Scientist: The target is a polyketide cyclase from unclassified Bacillota: MKYICESWIDCDRDTVIKLYTDFSLYSRWQPNFASVERFAGEDFQPGFHGVLNFHGDNKVRMEMFVEENHLPDHISCVYQVADVWNRCIDNFEEVDGRTHWLMDVEFRFKEDMTVHGELFQQATQKGMDMFRDFVMESLESPR

The starting design is a 64-residue minibinder: MKKRFLRFFFPFWFYIALIVYLAYRRGFDVTEIRDDNGGFYFVFNVDEDESIDEVYEKILEYLE

Here is the predicted structure of the unmutated complex.
Amino acid sequence: MKYICESWIDCDRDTVIKLYTDFSLYSRWQPNFASVERFAGEDFQPGFHGVLNFHGDNKVRMEMFVEENHLPDHISCVYQVADVWNRCIDNFEEVDGRTHWLMDVEFRFKEDMTVHGELFQQATQKGMDMFRDFVMESLESPR
Amino acid sequence: MKKRFLRFFFPFWFYIALIVYLAYRRGFDVTEIRDDNGGFYFVFNVDEDESIDEVYEKILEYLE
């Protein structure tokens, strides 16, 4: 299952990427996020292997791998829980001082989940919207 | 008679897709995800005698 989501962020690309590639900020825009466990590699660099943990759902251990890092242009990350596999390729373009963020999303399930495709796309778009809102809040109140 | 349950979620987007998939594998159908002020609600159709916490625990048992 594949789809594309897009967002425009009223912020320069370098700042967007700095905020997006910082695990210490994840709980600021993904409030259910609890922690990252690091097993190999450097944060957001190829060869990274970690586990993302979530409050109240200690059975969800989301593995994260970084496939490629060609920032500020794009970064490719893979997430996995049980038999669900997800690759997100984040593409960033700066246009007139604003960032165009395009996420190329692939999910692999052991079942045909095509009927739920709109739910998955809505979920991805909401995550992108929450990050955009976090960026805008950070610019208003730099802490 | 079926009940509709809502679970509030502040998602990492993969997490939402994971829950929809796990629910499907456990025989629960997520019929709707509602967007609300900074979070998501899952809507399940379940039997009258099930609570949302019991349904959610059954969904997560797949990860064991």

Where do they meet?

Colleague: The binder's first helix and the loop before it lie between target strands carrying F54, V60, M62, V81 and F107 and a target helix carrying F120 and A123. The site is largely hydrophobic, with charged target residues such as D57, D83, E111 and K126 around it. All structures and outcomes here are a model's predictions, plausible but not measured.

Scientist: What does F12I+D29N+V30F do to the binder?

Colleague: It is predicted to bind much worse. Binder F12, just before the first helix, starts against target F54, M62 and Y79, while loop residues 29 and 30 only graze target H116. Isoleucine may fill less space than the ring, but the new complex has no reliable placement to check.

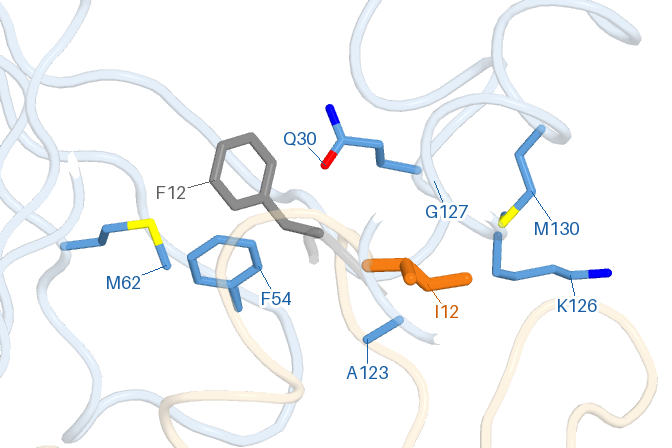
F12I, overlaid on the earlier design's pose near target F54 and M62, with the old side chain gray, the new one orange and target residues blue. In every panel, a dashed line is a polar contact in that particular model; the text counts only contacts that most of the models share.

Scientist: And L18T+F40T?

Colleague: Predicted binding is worse, and the pose is uncertain. L18, in the binder's first helix, had covered target V60, V81 and V84, and strand residue F40 had met target Q122, A123 and K126. Two smaller, more polar threonines probably bury less hydrophobic surface.

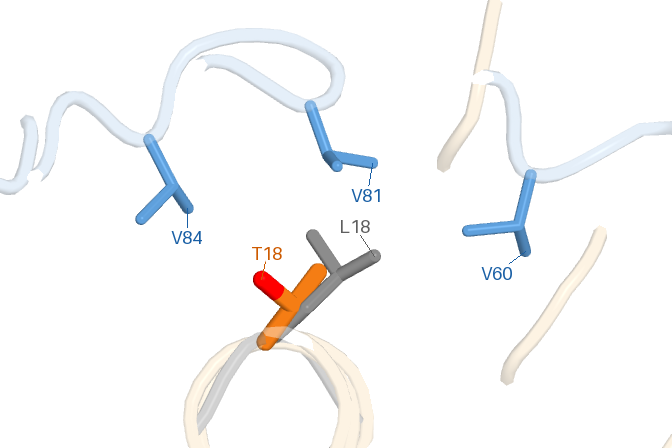
L18T beside target V60, V81 and V84.

Scientist: How about A17I+Y24S?

Colleague: This design is predicted to bind better and becomes the incumbent. Both mutations are in the first helix. Binder I17 keeps alanine's contacts with target F107 and F120 and adds F109 and A123, apparently filling spare hydrophobic space. Binder S24 stays against target M113 and hydrogen-bonds to E111, which tyrosine merely rested on. Either could supply the gain.

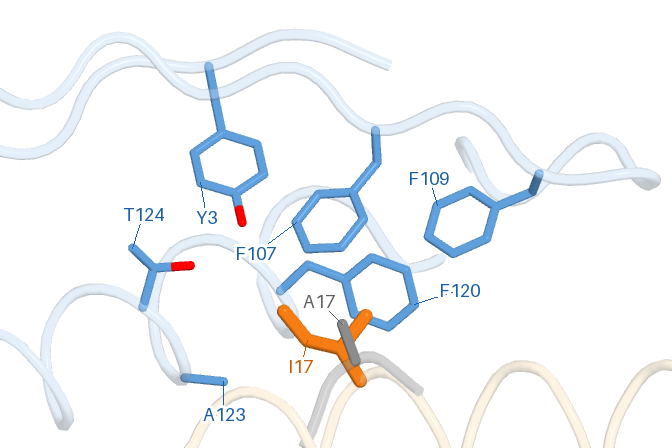
A17I among target F107, F109, F120 and A123.

Scientist: What about Y15I+L18T+N37D?

Colleague: It should bind worse than the incumbent. In the first helix, isoleucine at 15 touches target F54, V60 and M62 but cannot make tyrosine's hydrogen bond to target N58. Binder T18 still meets target V81, and loop position 37 has no lasting contact either way. The binder's hydrogen bonds to target K110 and E111 also disappear, so lost polar pairing may contribute.

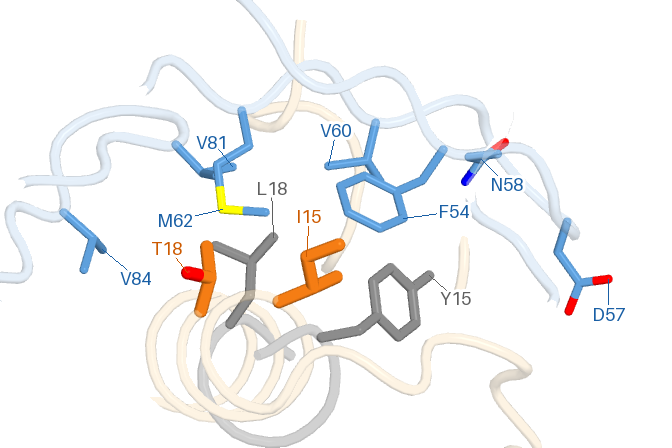
Y15I and L18T near target N58, V60 and V81.

Scientist: Where does F14Q+V20I+D29F lead?

Colleague: To a new incumbent, predicted to bind better. In the first helix, I20 adds target L119 to valine's contacts with H116 and F120. In the following loop, F29 lies on target V115 and H116, where aspartate hardly reached. Helix residue Q14 keeps target M62 but gives up V81, N86 and F107, while binder W13 gains target C88 and M103. The added hydrophobic coverage may outweigh the lost ring.

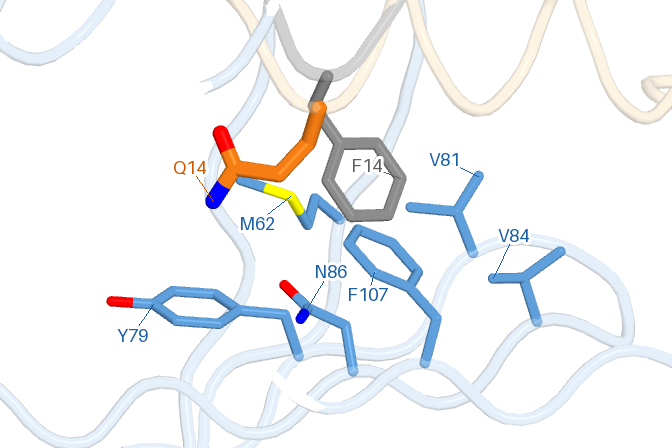
F14Q near target M62, V81, N86 and F107.

Scientist: What happens with F10I+I17S?

Colleague: The model has it binding much worse, with no dependable pose. Binder loop residue F10 had rested on target P31, and I17 among target F107, F109 and F120. A small polar serine seems poorly suited to those rings, though F10I could also contribute.

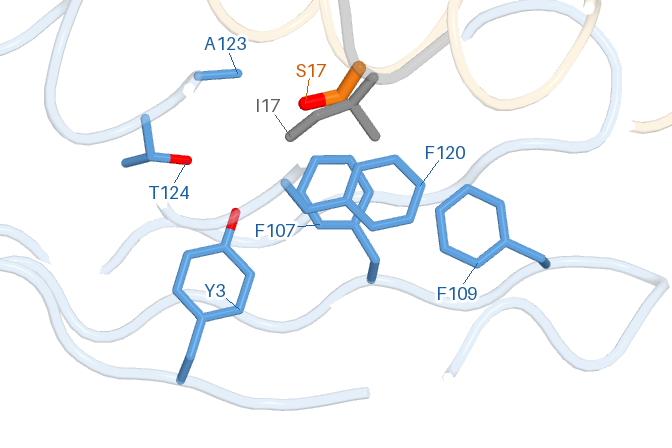
I17S facing target F107, F109 and F120.

Scientist: And I17A+V30A+I33L?

Colleague: It is expected to bind much worse, and cannot be placed with confidence. Alanines shorten binder I17 at the target's aromatic cluster and binder V30 at target L119. Leucine reshapes strand residue I33, which had met target Q122 and A123. The starting design docks with alanine at 17, so that reversal alone may not explain this.

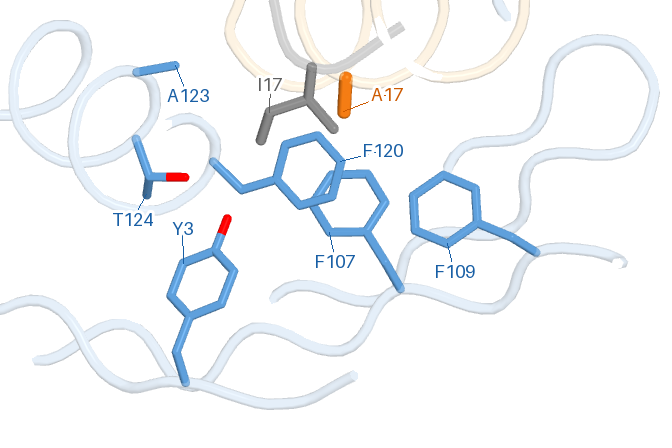
I17A with target F107, F109, F120 and A123.

Scientist: How does I20L+F29R+V30Y fare?

Colleague: Much worse in predicted binding, without a settled pose. All three binder positions had fitted against the target stretch from V115 to F120. Leucine moves a branch, arginine puts charge where a ring lay, and tyrosine is far bulkier than valine. Any of these might spoil the fit.

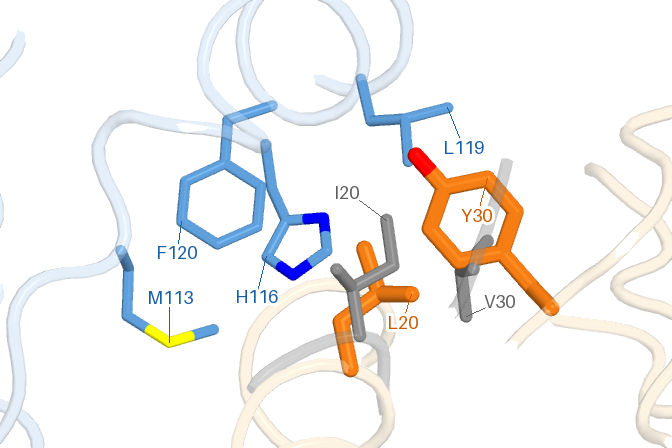
I20L and V30Y near target H116, L119 and F120.

Scientist: What of W13G+S24F?

Colleague: The prediction is that it binds much worse. Binder W13, at the start of the first helix, had reached target C88, M103, F107, T124 and G127. Glycine removes that whole side chain and tends to loosen helices. Phenylalanine at 24 adds bulk by target M113, though tyrosine once fitted there. With the pose unresolved, losing tryptophan is only the likelier cause.

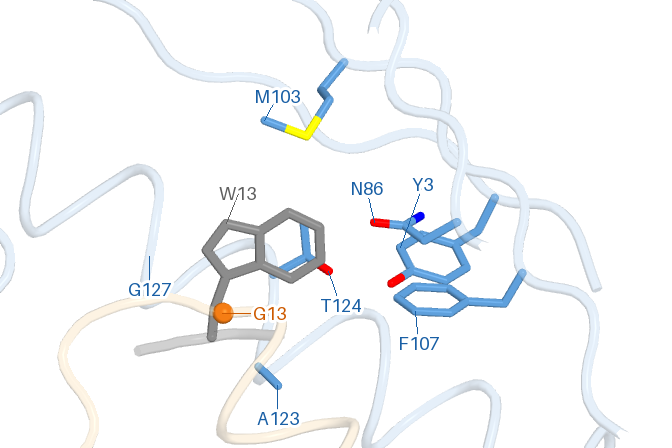
W13G beside target M103, F107, T124 and G127.

Scientist: And I17L+L18V?

Colleague: This pair is predicted to bind much worse, and yields no trustworthy pose. Both binder residues remain hydrophobic, but their branching changes, at 17 against target F107 and F120 and at 18 against target V81. That suggests shape matters as well as greasiness. Valine is also less suited to helices than leucine.

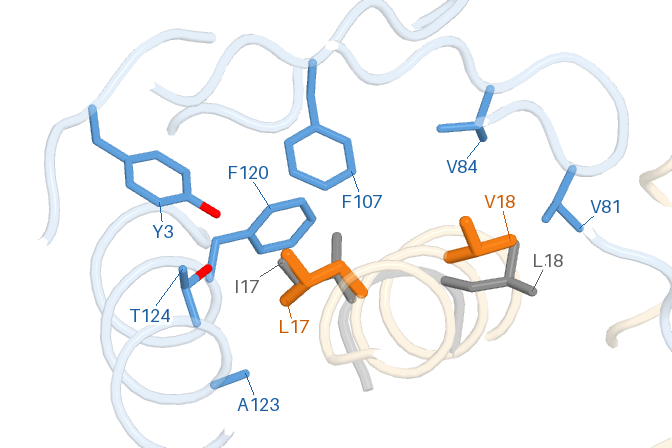
I17L and L18V near target V81, F107 and F120.

Scientist: What does F9D+F10N do?

Colleague: It is predicted to bind better, and takes over as incumbent. In the loop before the first helix, binder F9 had only brushed target N32, whereas D9 makes backbone hydrogen bonds with N32 and D57. Binder N10 keeps phenylalanine's contact with target P31 and adds a backbone hydrogen bond to N32. These small polar residues may let the loop bend into a better pairing.

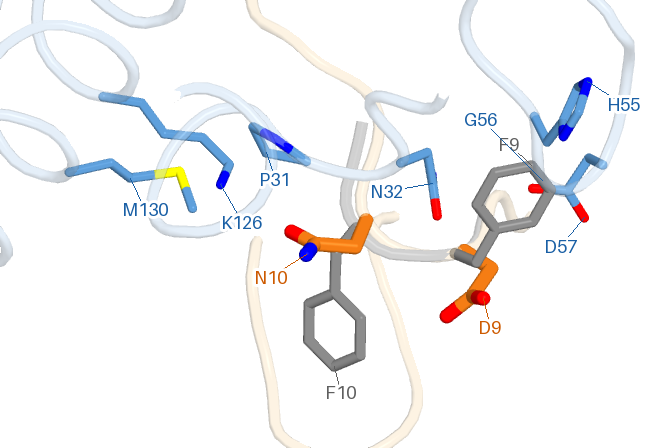
F9D and F10N near target P31, N32 and D57.

Scientist: How about F12N+W13D?

Colleague: Binding is modelled as much worse. Binder N12 keeps target F54 but loses V60 and M62, and of tryptophan's partners, D13 retains only target G127. Short polar side chains probably leave this hydrophobic region underfilled, and a new hydrogen bond from binder Q14 to target N86 doesn't compensate.

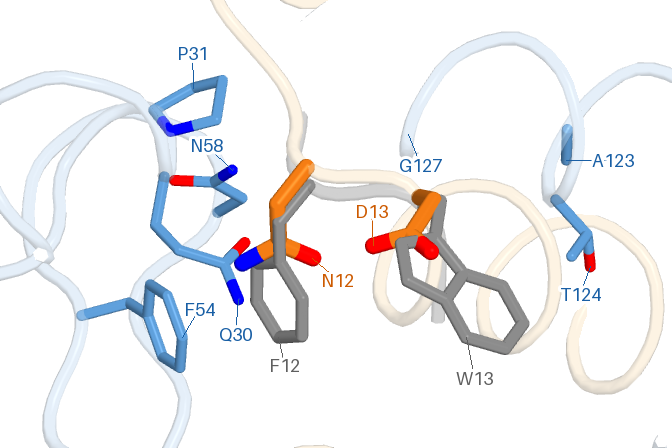
F12N and W13D near target F54, T124 and G127.

Scientist: And F12L+Y21M?

Colleague: That design is expected to bind worse. Binder L12 keeps target F54 and M62, trades V60 for P31 and N58, and gains a backbone hydrogen bond to N58. In the first helix, M21 still touches target F109 and M113, but loses tyrosine's hydrogen bonds to target D83 and the K110 backbone. Methionine has no hydroxyl to offer, which may be the greater cost.

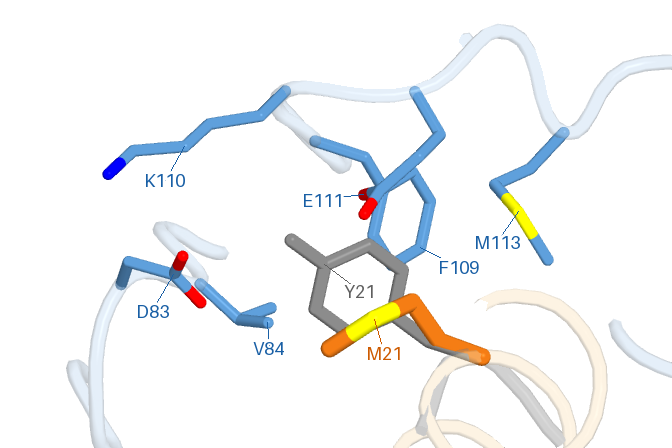
Y21M among target D83, F109, K110 and M113.

Scientist: What comes of Q14A+F29T?

Colleague: It is predicted to bind much worse. Binder A14 scarcely reaches target M62, where glutamine made contact, and T29 loses target V115 and only skims H116. Binder D9 also sits near target D57, a like charge. Both shortened side chains plausibly cost coverage, but their effects can't be separated.

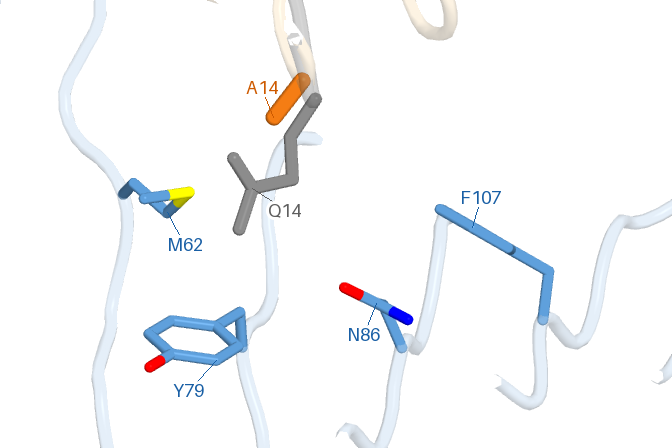
Q14A near target M62, Y79 and N86.

Scientist: And W13S+I33V?

Colleague: Worse binding is predicted. Binder S13 loses target C88, M103 and F107 and hardly meets T124 and G127. Binder V33 withdraws from target Q122 and A123, just grazing L119. Again, smaller side chains seem to leave space unfilled.

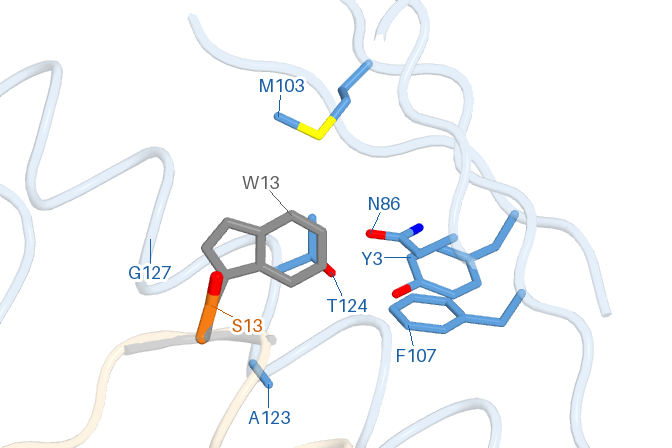
W13S beside target M103, F107, T124 and G127.

Scientist: What about L18T+L60Y?

Colleague: It should bind worse. Binder T18 touches target V84 as well as V81, and Y60, in the second helix, lies on target D57 and N58, where leucine made little contact. Binder I16 loses target K126, and S24 its hydrogen bond to target E111, but the contacts don't clearly explain the decline.

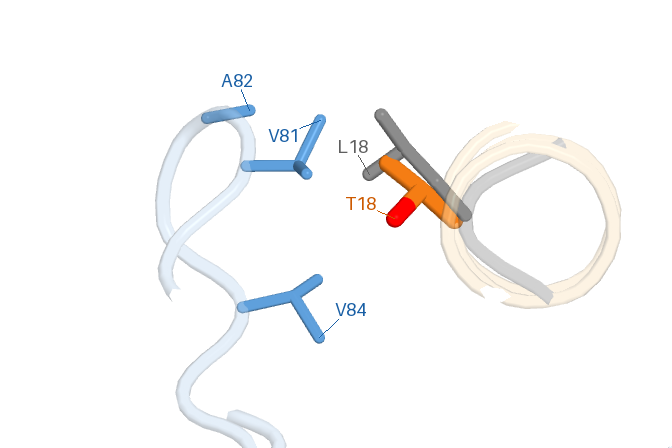
L18T next to target V81, A82 and V84.

Scientist: Which design is best overall?

Colleague: The one carrying A17I+Y24S, F14Q+V20I+D29F and F9D+F10N. It has a confidently modelled interface and is predicted to bind much better than the start.

Its sequence is: MKKRFLRFDNPFWQYIILIIYLASRRGFFVTEIRDDNGGFYFVFNVDEDESIDEVYEKILEYLE

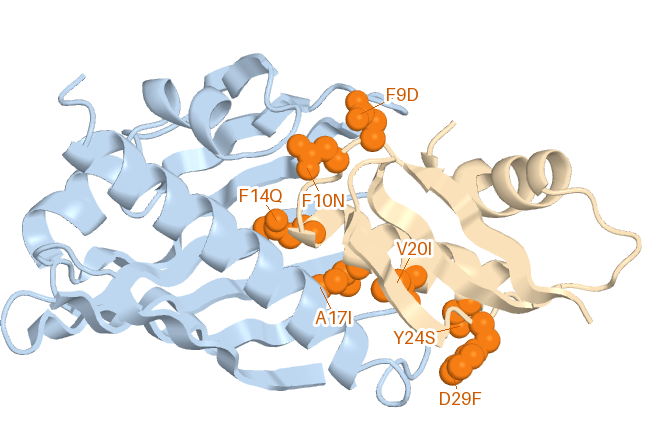
The final complex, with the target pale blue, the binder pale orange and side chains that differ from the start as orange spheres.

Scientist: So what does this target want from a binder?

Colleague: No mutation appears alone, so each preference is an inference. The predictions favor a well-filled hydrophobic center: binder F12 on target F54, V60 and M62, binder W13 reaching target M103 and F107, and binder I17 among target F107, F109 and F120. Around it, they favor leucine at 18 by target V81, and binder I20, F29, V30 and I33 along the target stretch from V115 to A123.

At the edges, they favor polar partners: binder Y15 for target N58, binder Y21 for target D83 and K110, binder S24 for target E111, and small polar residues at 9 and 10 by target N32. Glutamine suffices at 14, and binder R25 and D35 keep salt bridges to the target.

Designs predicted to bind worse suggest avoiding small or polar replacements at 12, 13 and 17, threonine at 18, and loss of the tyrosines at 15 and 21. Even swaps between similar hydrophobic side chains call for caution.